# Fitting a nanobody to a DUF4440 domain

How do you hold a surface that is greasy in one place and charged right beside it? That was the problem posed by this site on a bacterial DUF4440 domain-containing protein. A helix and neighboring strands offered leucines and phenylalanines, while acidic side chains, basic ones and loop backbone lay all around them. Every structure and outcome you will meet here is a model's prediction, untested by experiment.

The target sequence: MSHRHLLLLLMFAVSAFTSTGHAFGQSGPPLPPSDELHREIAAMDSVMFSTFNRGDLNQLKTLFTRDLEFYHDKSGLTSYDENMAAFEELFSRGNGLTRELVPGSLEVYPIPGYGAIEVGKHTFCHDTAKGEDCGTFPFVQVWRKVGDTWKVSRVISYGH

The starting nanobody: QVQLQESGGGLVQPGGSLRLSCAASGRTDVAFGMGWFRQAPGKGREFVASIDWKTDITDYTDSVKGRFTISRDNAKNTMYLQMNNLKPEDTATYYCARAVLLLSARSGLGYLHWGQGTQVTVSS

The two are predicted to dock like this:
Amino acid sequence: MSHRHLLLLLMFAVSAFTSTGHAFGQSGPPLPPSDELHREIAAMDSVMFSTFNRGDLNQLKTLFTRDLEFYHDKSGLTSYDENMAAFEELFSRGNGLTRELVPGSLEVYPIPGYGAIEVGKHTFCHDTAKGEDCGTFPFVQVWRKVGDTWKVSRVISYGH
Amino acid sequence: QVQLQESGGGLVQPGGSLRLSCAASGRTDVAFGMGWFRQAPGKGREFVASIDWKTDITDYTDSVKGRFTISRDNAKNTMYLQMNNLKPEDTATYYCARAVLLLSARSGLGYLHWGQGTQVTVSS
Repeated sequence: MSHRHLLLLLMFAVSAFTSTGHAFGQSGPPLPPSDELHREIAAMDSVMFSTFNRGDLNQLKTLFTRDLEFYHDKSGLTSYDENMAAFEELFSRGNGLTRELVPGSLEVYPIPGYGAIEVGKHTFCHDTAKGEDCGTFPFVQVWRKVGDTWKVSRVISYGH
Repeated sequence: QVQLQESGGGLVQPGGSLRLSCAASGRTDVAFGMGWFRQAPGKGREFVASIDWKTDITDYTDSVKGRFTISRDNAKNTMYLQMNNLKPEDTATYYCARAVLLLSARSGLGYLHWGQGTQVTVSS
């Protein structure tokens, strides 16, 4: 008795059955996010921003999955460990950067069975010896629901 | 802590050359980029050139493109700016800067470590 043949048949049937063109048939603009999911992701974004702005490395480390992929249009792909090392260096001087969400820019879309897509714009500012510098950038973050909490698993950062 | 020290500035005639160095000391394992900025008296800070420390992608302000070359030596944790065909308008204090987060190479955003500066004067 071979469970492998039975499993392959089921996987093939499920794949053929789940190739439902009906879900793929949505050709219009993305559906608006639900108000509840939007509020949850906005709250998590606020937690992440306050954590970053306080320079709380220990809490910030908990807001990302260990398999983080951070896509940057200049620096390429960076890992969880690379990004946590960068945050550690940033915070070792009492964090000179602040990060704020642009009001009204947040869009949230569900990823069934996984989490949510966050799309928006954010502004970074820092004080230098020459004054305050600020820049506003688009961003995309993918949040994964992990038990009763949310963690960022992917970041797409561009326009640098 | 990272500290940056510029060197190689000086007085040069128009058409001359200088090579600036920026030596980084301290923690160096997470740099995402470095850049050169300059400031003439009574003027704002101006972007000159940048290099991404992982990919070697470079950027230059238009007024120096073709005349200045940014480069690096990872073994020495040192960035260089080769300045050729210098002009009086290149006269400024030149600052090196190191980015921890490369947010905007040209505006200096994400550059959290800055050197003290080195003077370049182009005069006949």

Residues are numbered sequentially along each chain, without an antibody numbering scheme. At the outset, the binder's CDR1 lay against the target helix around A85 and A86, CDR2 met the target loop at K74 and S75, and CDR3 reached across the helix to the strands. Each design was built on the running best and compared with it.

## CDR2 and the strand-facing side of CDR3

We began with D52W+L109I, and predicted binding was stronger. In CDR2, aspartate had hydrogen-bonded to target S75; tryptophan gave up that bond and rested against target K74, whose long carbon chain can suit an aromatic ring. In CDR3, position 109 withdrew from target F124 and F137, and the isoleucine lay against target D133 and C134. We could not divide the credit, but the pair became the running best.

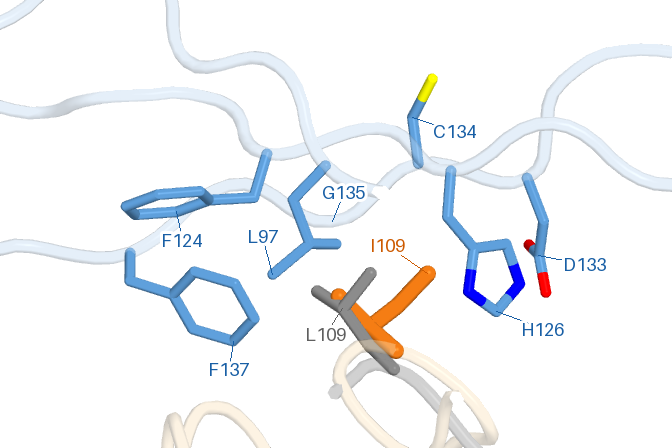
L109I is shown with target F124, D133, C134 and F137, the old side chain in gray, the new one in orange and target residues in blue. Dashes in these pictures mark polar contacts in a single prediction; the text goes by what most predictions agree on, which may be fewer bonds.

With T55L+L103Y+S104P+I109T, predicted binding was much weaker, and the model could not place the binder reliably. Binder T55 had hydrogen-bonded to the backbone of target K74, which a leucine side chain cannot do. Binder L103 and S104 had both touched target F137, and I109 had met target D133 and C134. Any of these mutations could have been responsible.

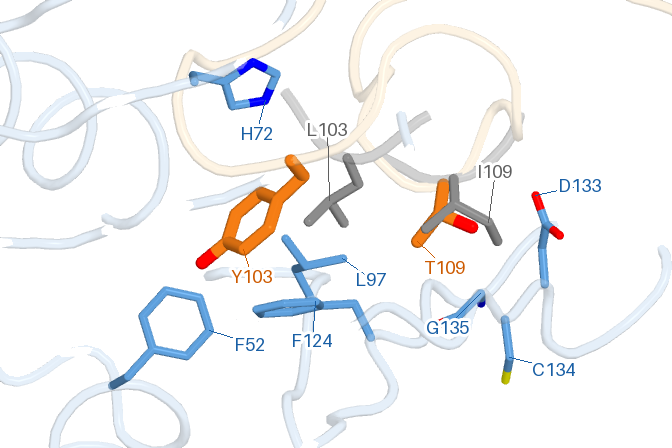
L103Y and I109T appear with target H72, F124, D133 and C134.

W52R, on its own, weakened predicted binding sharply. Arginine still lay against target K74, as tryptophan had, so think about what differed: a broad, neutral ring had become a positive charge beside a lysine. Repulsion and lost aromatic surface were both plausible causes. We kept the tryptophan.

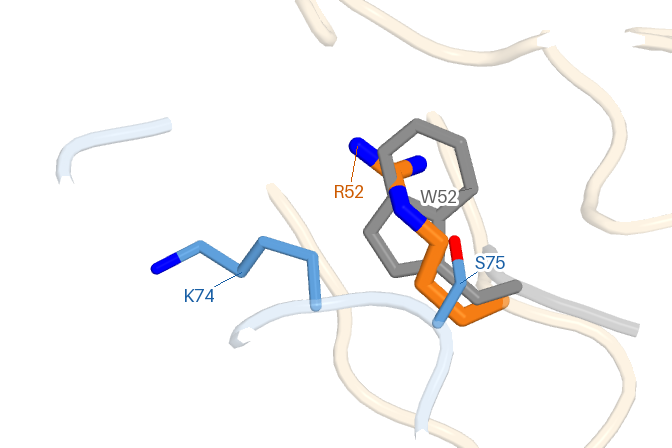
W52R is drawn beside target K74 and S75.

## The end of the target helix

H113R left predicted binding about the same. Near the end of CDR3, histidine had only grazed target E89. Arginine made contact with target R93, but brought like charges together in doing so. Perhaps the two effects canceled, and the running best kept its histidine.

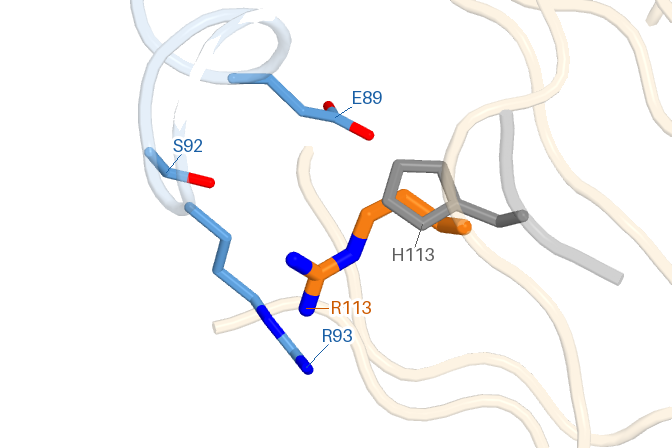
H113R is shown with target E89, S92 and R93.

One position earlier, L112K gave stronger predicted binding. Leucine had sat against target L90, G96 and H126. Lysine kept the L90 contact and added hydrogen bonds to the backbone of target L90, S92 and G94. Where a helix ends, carbonyl oxygens are left without their usual partners, and an amino group on a flexible chain can supply them. That probably explained the gain, and K112 joined the running best.

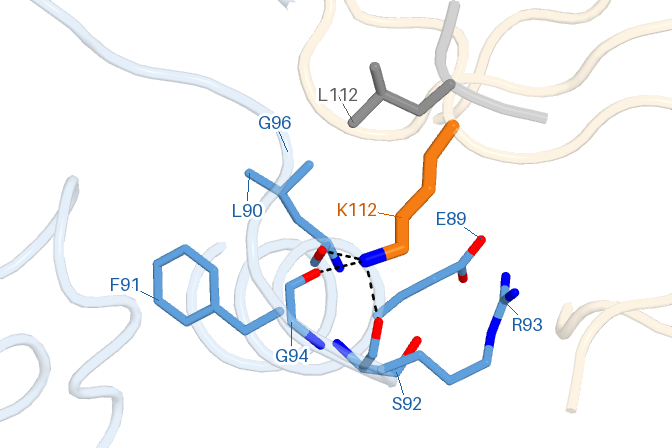
L112K appears among target L90, S92, G94 and G96.

Then came K112A, for which predicted binding was weaker. Alanine touched target R93 and hydrogen-bonded to it through the binder's backbone, but the lysine's bonds to target L90, S92 and G94 disappeared. This supported the idea that the site rewarded a long hydrogen-bond donor, and lysine stayed.

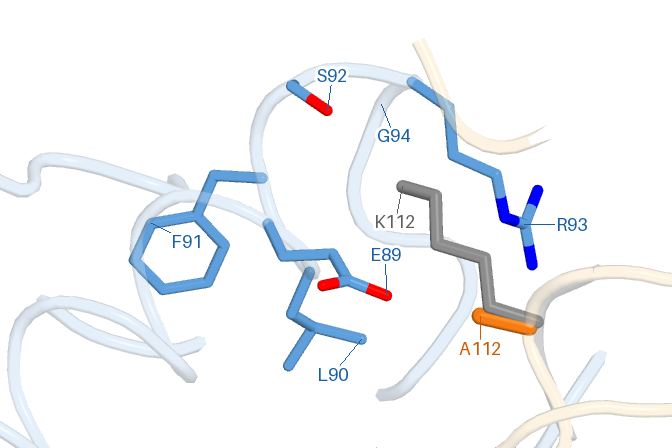
K112A is drawn with target L90, S92, R93 and G94.

## The helix face and its surroundings

Predicted binding was essentially unchanged by L101F. This CDR3 leucine had reached target F52, L90 and F124, whereas phenylalanine settled along the helix at target A86, F87 and L90. It looked like an even trade between hydrophobic contacts, and the mutation was not adopted at this point.

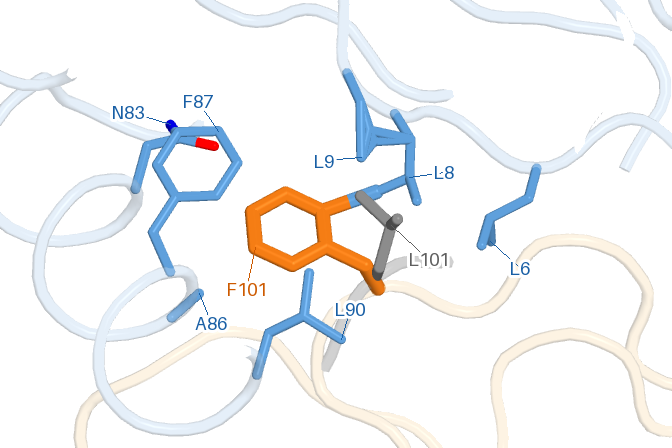
L101F is shown with target N83, A86, F87 and L90.

K54E+L102Q+I109K+H113R made predicted binding far weaker, with no trustworthy binding arrangement. Binder K54 had formed a salt bridge with target E82 and a hydrogen bond to the backbone of target L77, so glutamate there would presumably face a like charge. Binder L102 had lain against target H72 and S75, I109 against target L97 and F124, and H113 had hydrogen-bonded to target E89. H113R had been tolerated earlier, which cast suspicion on the other mutations without singling one out.

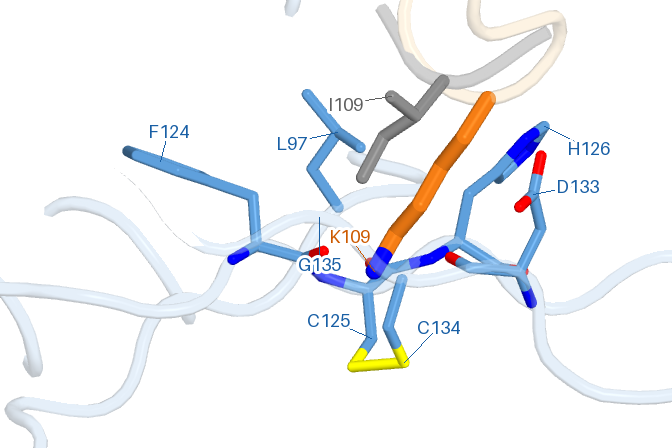
I109K, with the variant laid onto the earlier design's pose, appears with target L97, F124, D133 and C134.

For V30I+I57V+L101F+I109G, predicted binding was stronger. In CDR1, valine had only skimmed the helix, while the larger isoleucine fitted against target E82, A85 and A86. In CDR2, V57 preserved the contact with target K74, and in CDR3, F101 again met target A86, F87 and L90. Glycine at 109 surrendered the isoleucine's hydrophobic contacts, while nearby binder S107 gained a hydrogen bond to target D133.

Better helix coverage or a more flexible CDR3 might have helped, but remember that L101F alone had made little difference, and the others were not isolated. All four entered the running best.

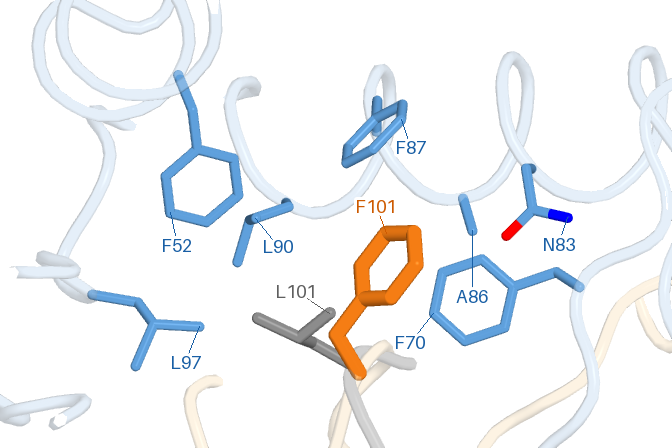
L101F is drawn with target F52, A86, F87 and L90.

L102W weakened predicted binding. Leucine had made only glancing contact with target H72, and tryptophan reached target F70 and F87, which sounds attractive. But its binder neighbor F101 lost target F87 and L90. The large ring seemed to gain its place at that neighbor's expense, so leucine remained.

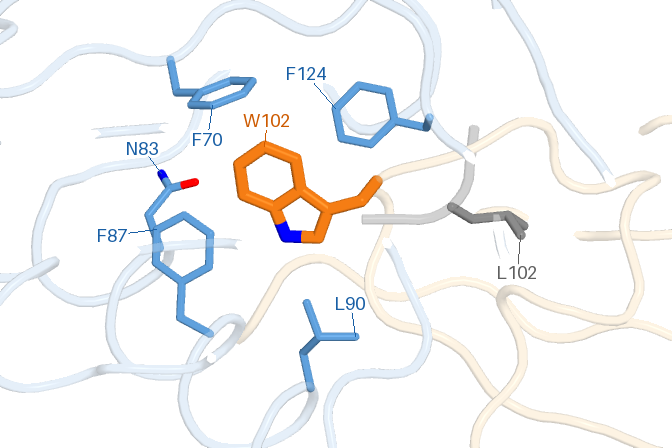
L102W appears with target F70, F87 and L90.

Predicted binding was much weaker after R27D+R98P+V100I+G109R, and the binder shifted on the target. Proline at 98 removed the salt bridge to target E89 and touched target R93 instead. Binder position 27 lost target A85, and position 100 kept target L90 but lost A86 and E89. Binder R109 did form a salt bridge with target D133, yet the overall picture suggested a loosened grip on the helix. No single mutation could be blamed.

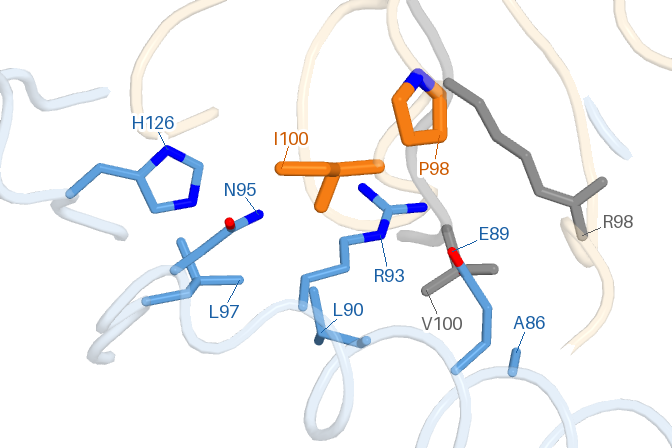
V100I and R98P are shown with target A86, E89, L90 and R93.

I30L+V57I+F101W+G110N also produced far weaker predicted binding. Binder L30 retained only target A85 from the isoleucine's helix contacts, and I57 still met target K74. Binder W101 exchanged target A86 for F52 and F124, while position 110 remained at the fringe near target H126. Both 30 and 101 had left target A86, a possible clue, though the contacts did not clearly explain so large a loss.

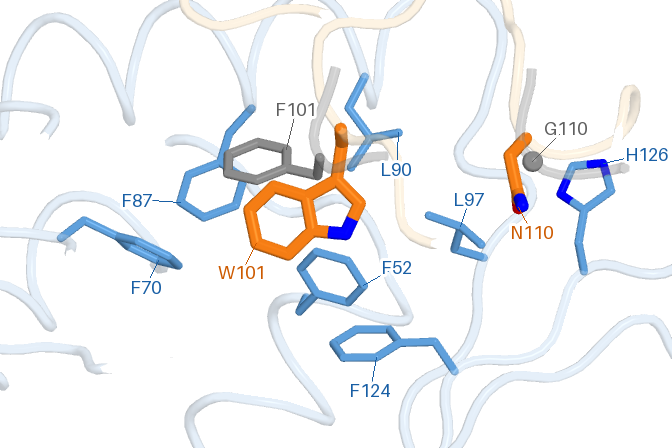
F101W and G110N are drawn with target F87, L90, F124 and H126.

## The strands and flanking loops

W52E+L103Y gave much weaker predicted binding, and the binder's placement became uncertain. Binder W52 had covered target H72, K74 and S75, a span glutamate could hardly match. Binder L103 had nestled against target F124, F137 and H160, where tyrosine would add bulk and a hydroxyl. Both designs containing L103Y fared badly, but each carried other mutations, so the case against it remained circumstantial.

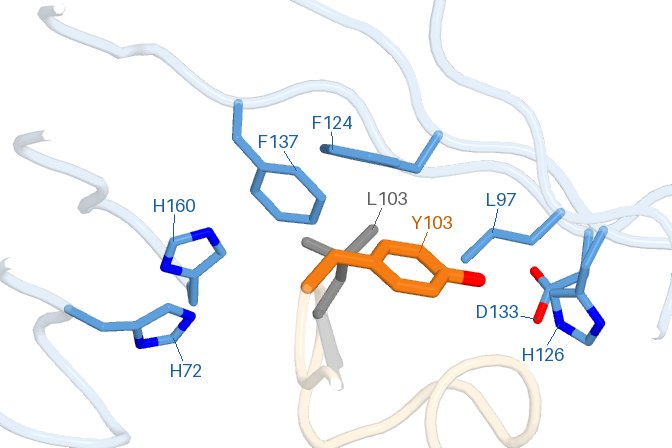
L103Y appears with target H72, F124, F137 and H160.

The pair G108E+K112L yielded weaker predicted binding. Binder position 108 made no lasting target contact with either residue. Leucine at 112 touched target E89 and L90 and made a backbone hydrogen bond to target R93, but the lysine's bonds to the target L90 and G94 backbone were gone. That agreed with the earlier results at 112, although replacing a flexible glycine might also have mattered.

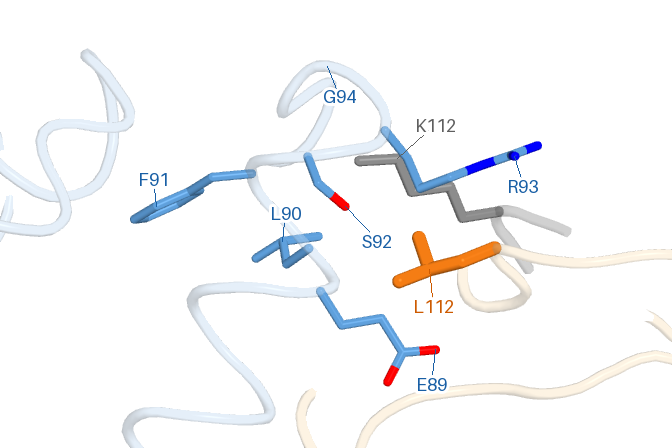
K112L is shown with target E89, L90, R93 and G94.

With T55K, predicted binding became far weaker. Threonine had hydrogen-bonded to the backbone of target K74 and fitted against target S75; lysine merely brushed that loop. The binder shifted, its W52 losing target H72 and S75, and its K54 losing the bond to target L77. Lysine had suited position 112, but here a compact hydroxyl-bearing residue apparently held CDR2 in place.

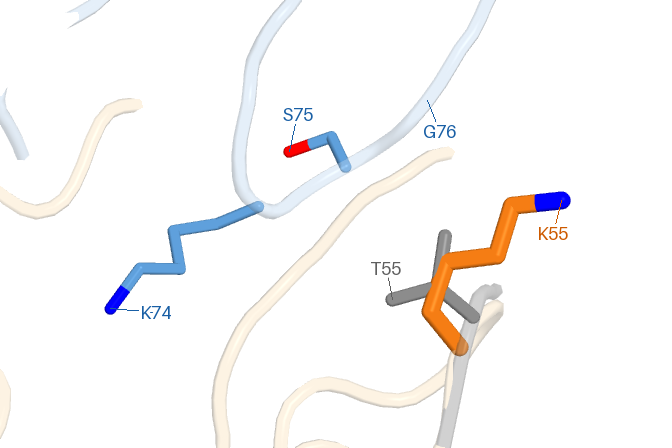
T55K is drawn beside target K74, S75 and G76.

## What this target wants from a binder

The best design overall carried V30I+D52W+I57V+L101F+L109G+L112K. Its predicted binding was far stronger than that of the starting nanobody, and its interface was modelled with confidence.

Its sequence: QVQLQESGGGLVQPGGSLRLSCAASGRTDIAFGMGWFRQAPGKGREFVASIWWKTDVTDYTDSVKGRFTISRDNAKNTMYLQMNNLKPEDTATYYCARAVFLLSARSGGGYKHWGQGTQVTVSS

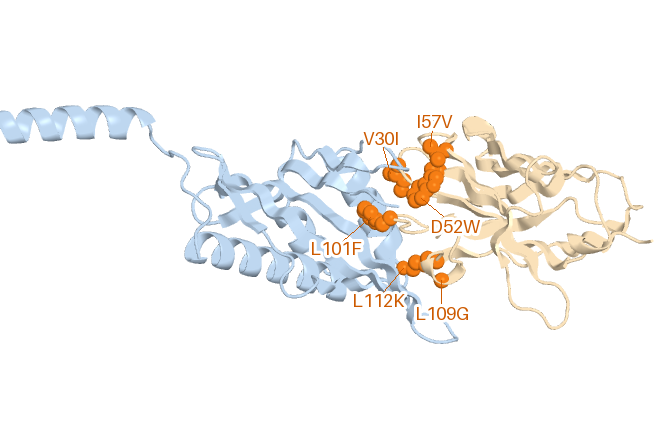
The whole final complex shows the target in pale blue and the binder in pale orange, with side chains that differ from the start as orange spheres.

The predictions most clearly favored three binder residues, each probed by a single mutation: lysine at 112 to donate hydrogen bonds where the target helix ends, threonine at 55 to hold the backbone of target K74, and tryptophan at 52 to cover target H72, K74 and S75.

With less direct evidence, they favored hydrophobic binder residues along the helix, namely I30, V100 and either leucine or phenylalanine at 101, together with L103 against target F124 and F137. The best design also kept binder K54 and R98 paired with target E82 and E89, and it needed no side chain at 109.

What the predictions argued against was positive charge at binder positions 52 or 55 beside target K74, a bulky ring at 102 competing with 101, and a nonpolar residue at 112 that leaves the target's backbone carbonyls without their partner.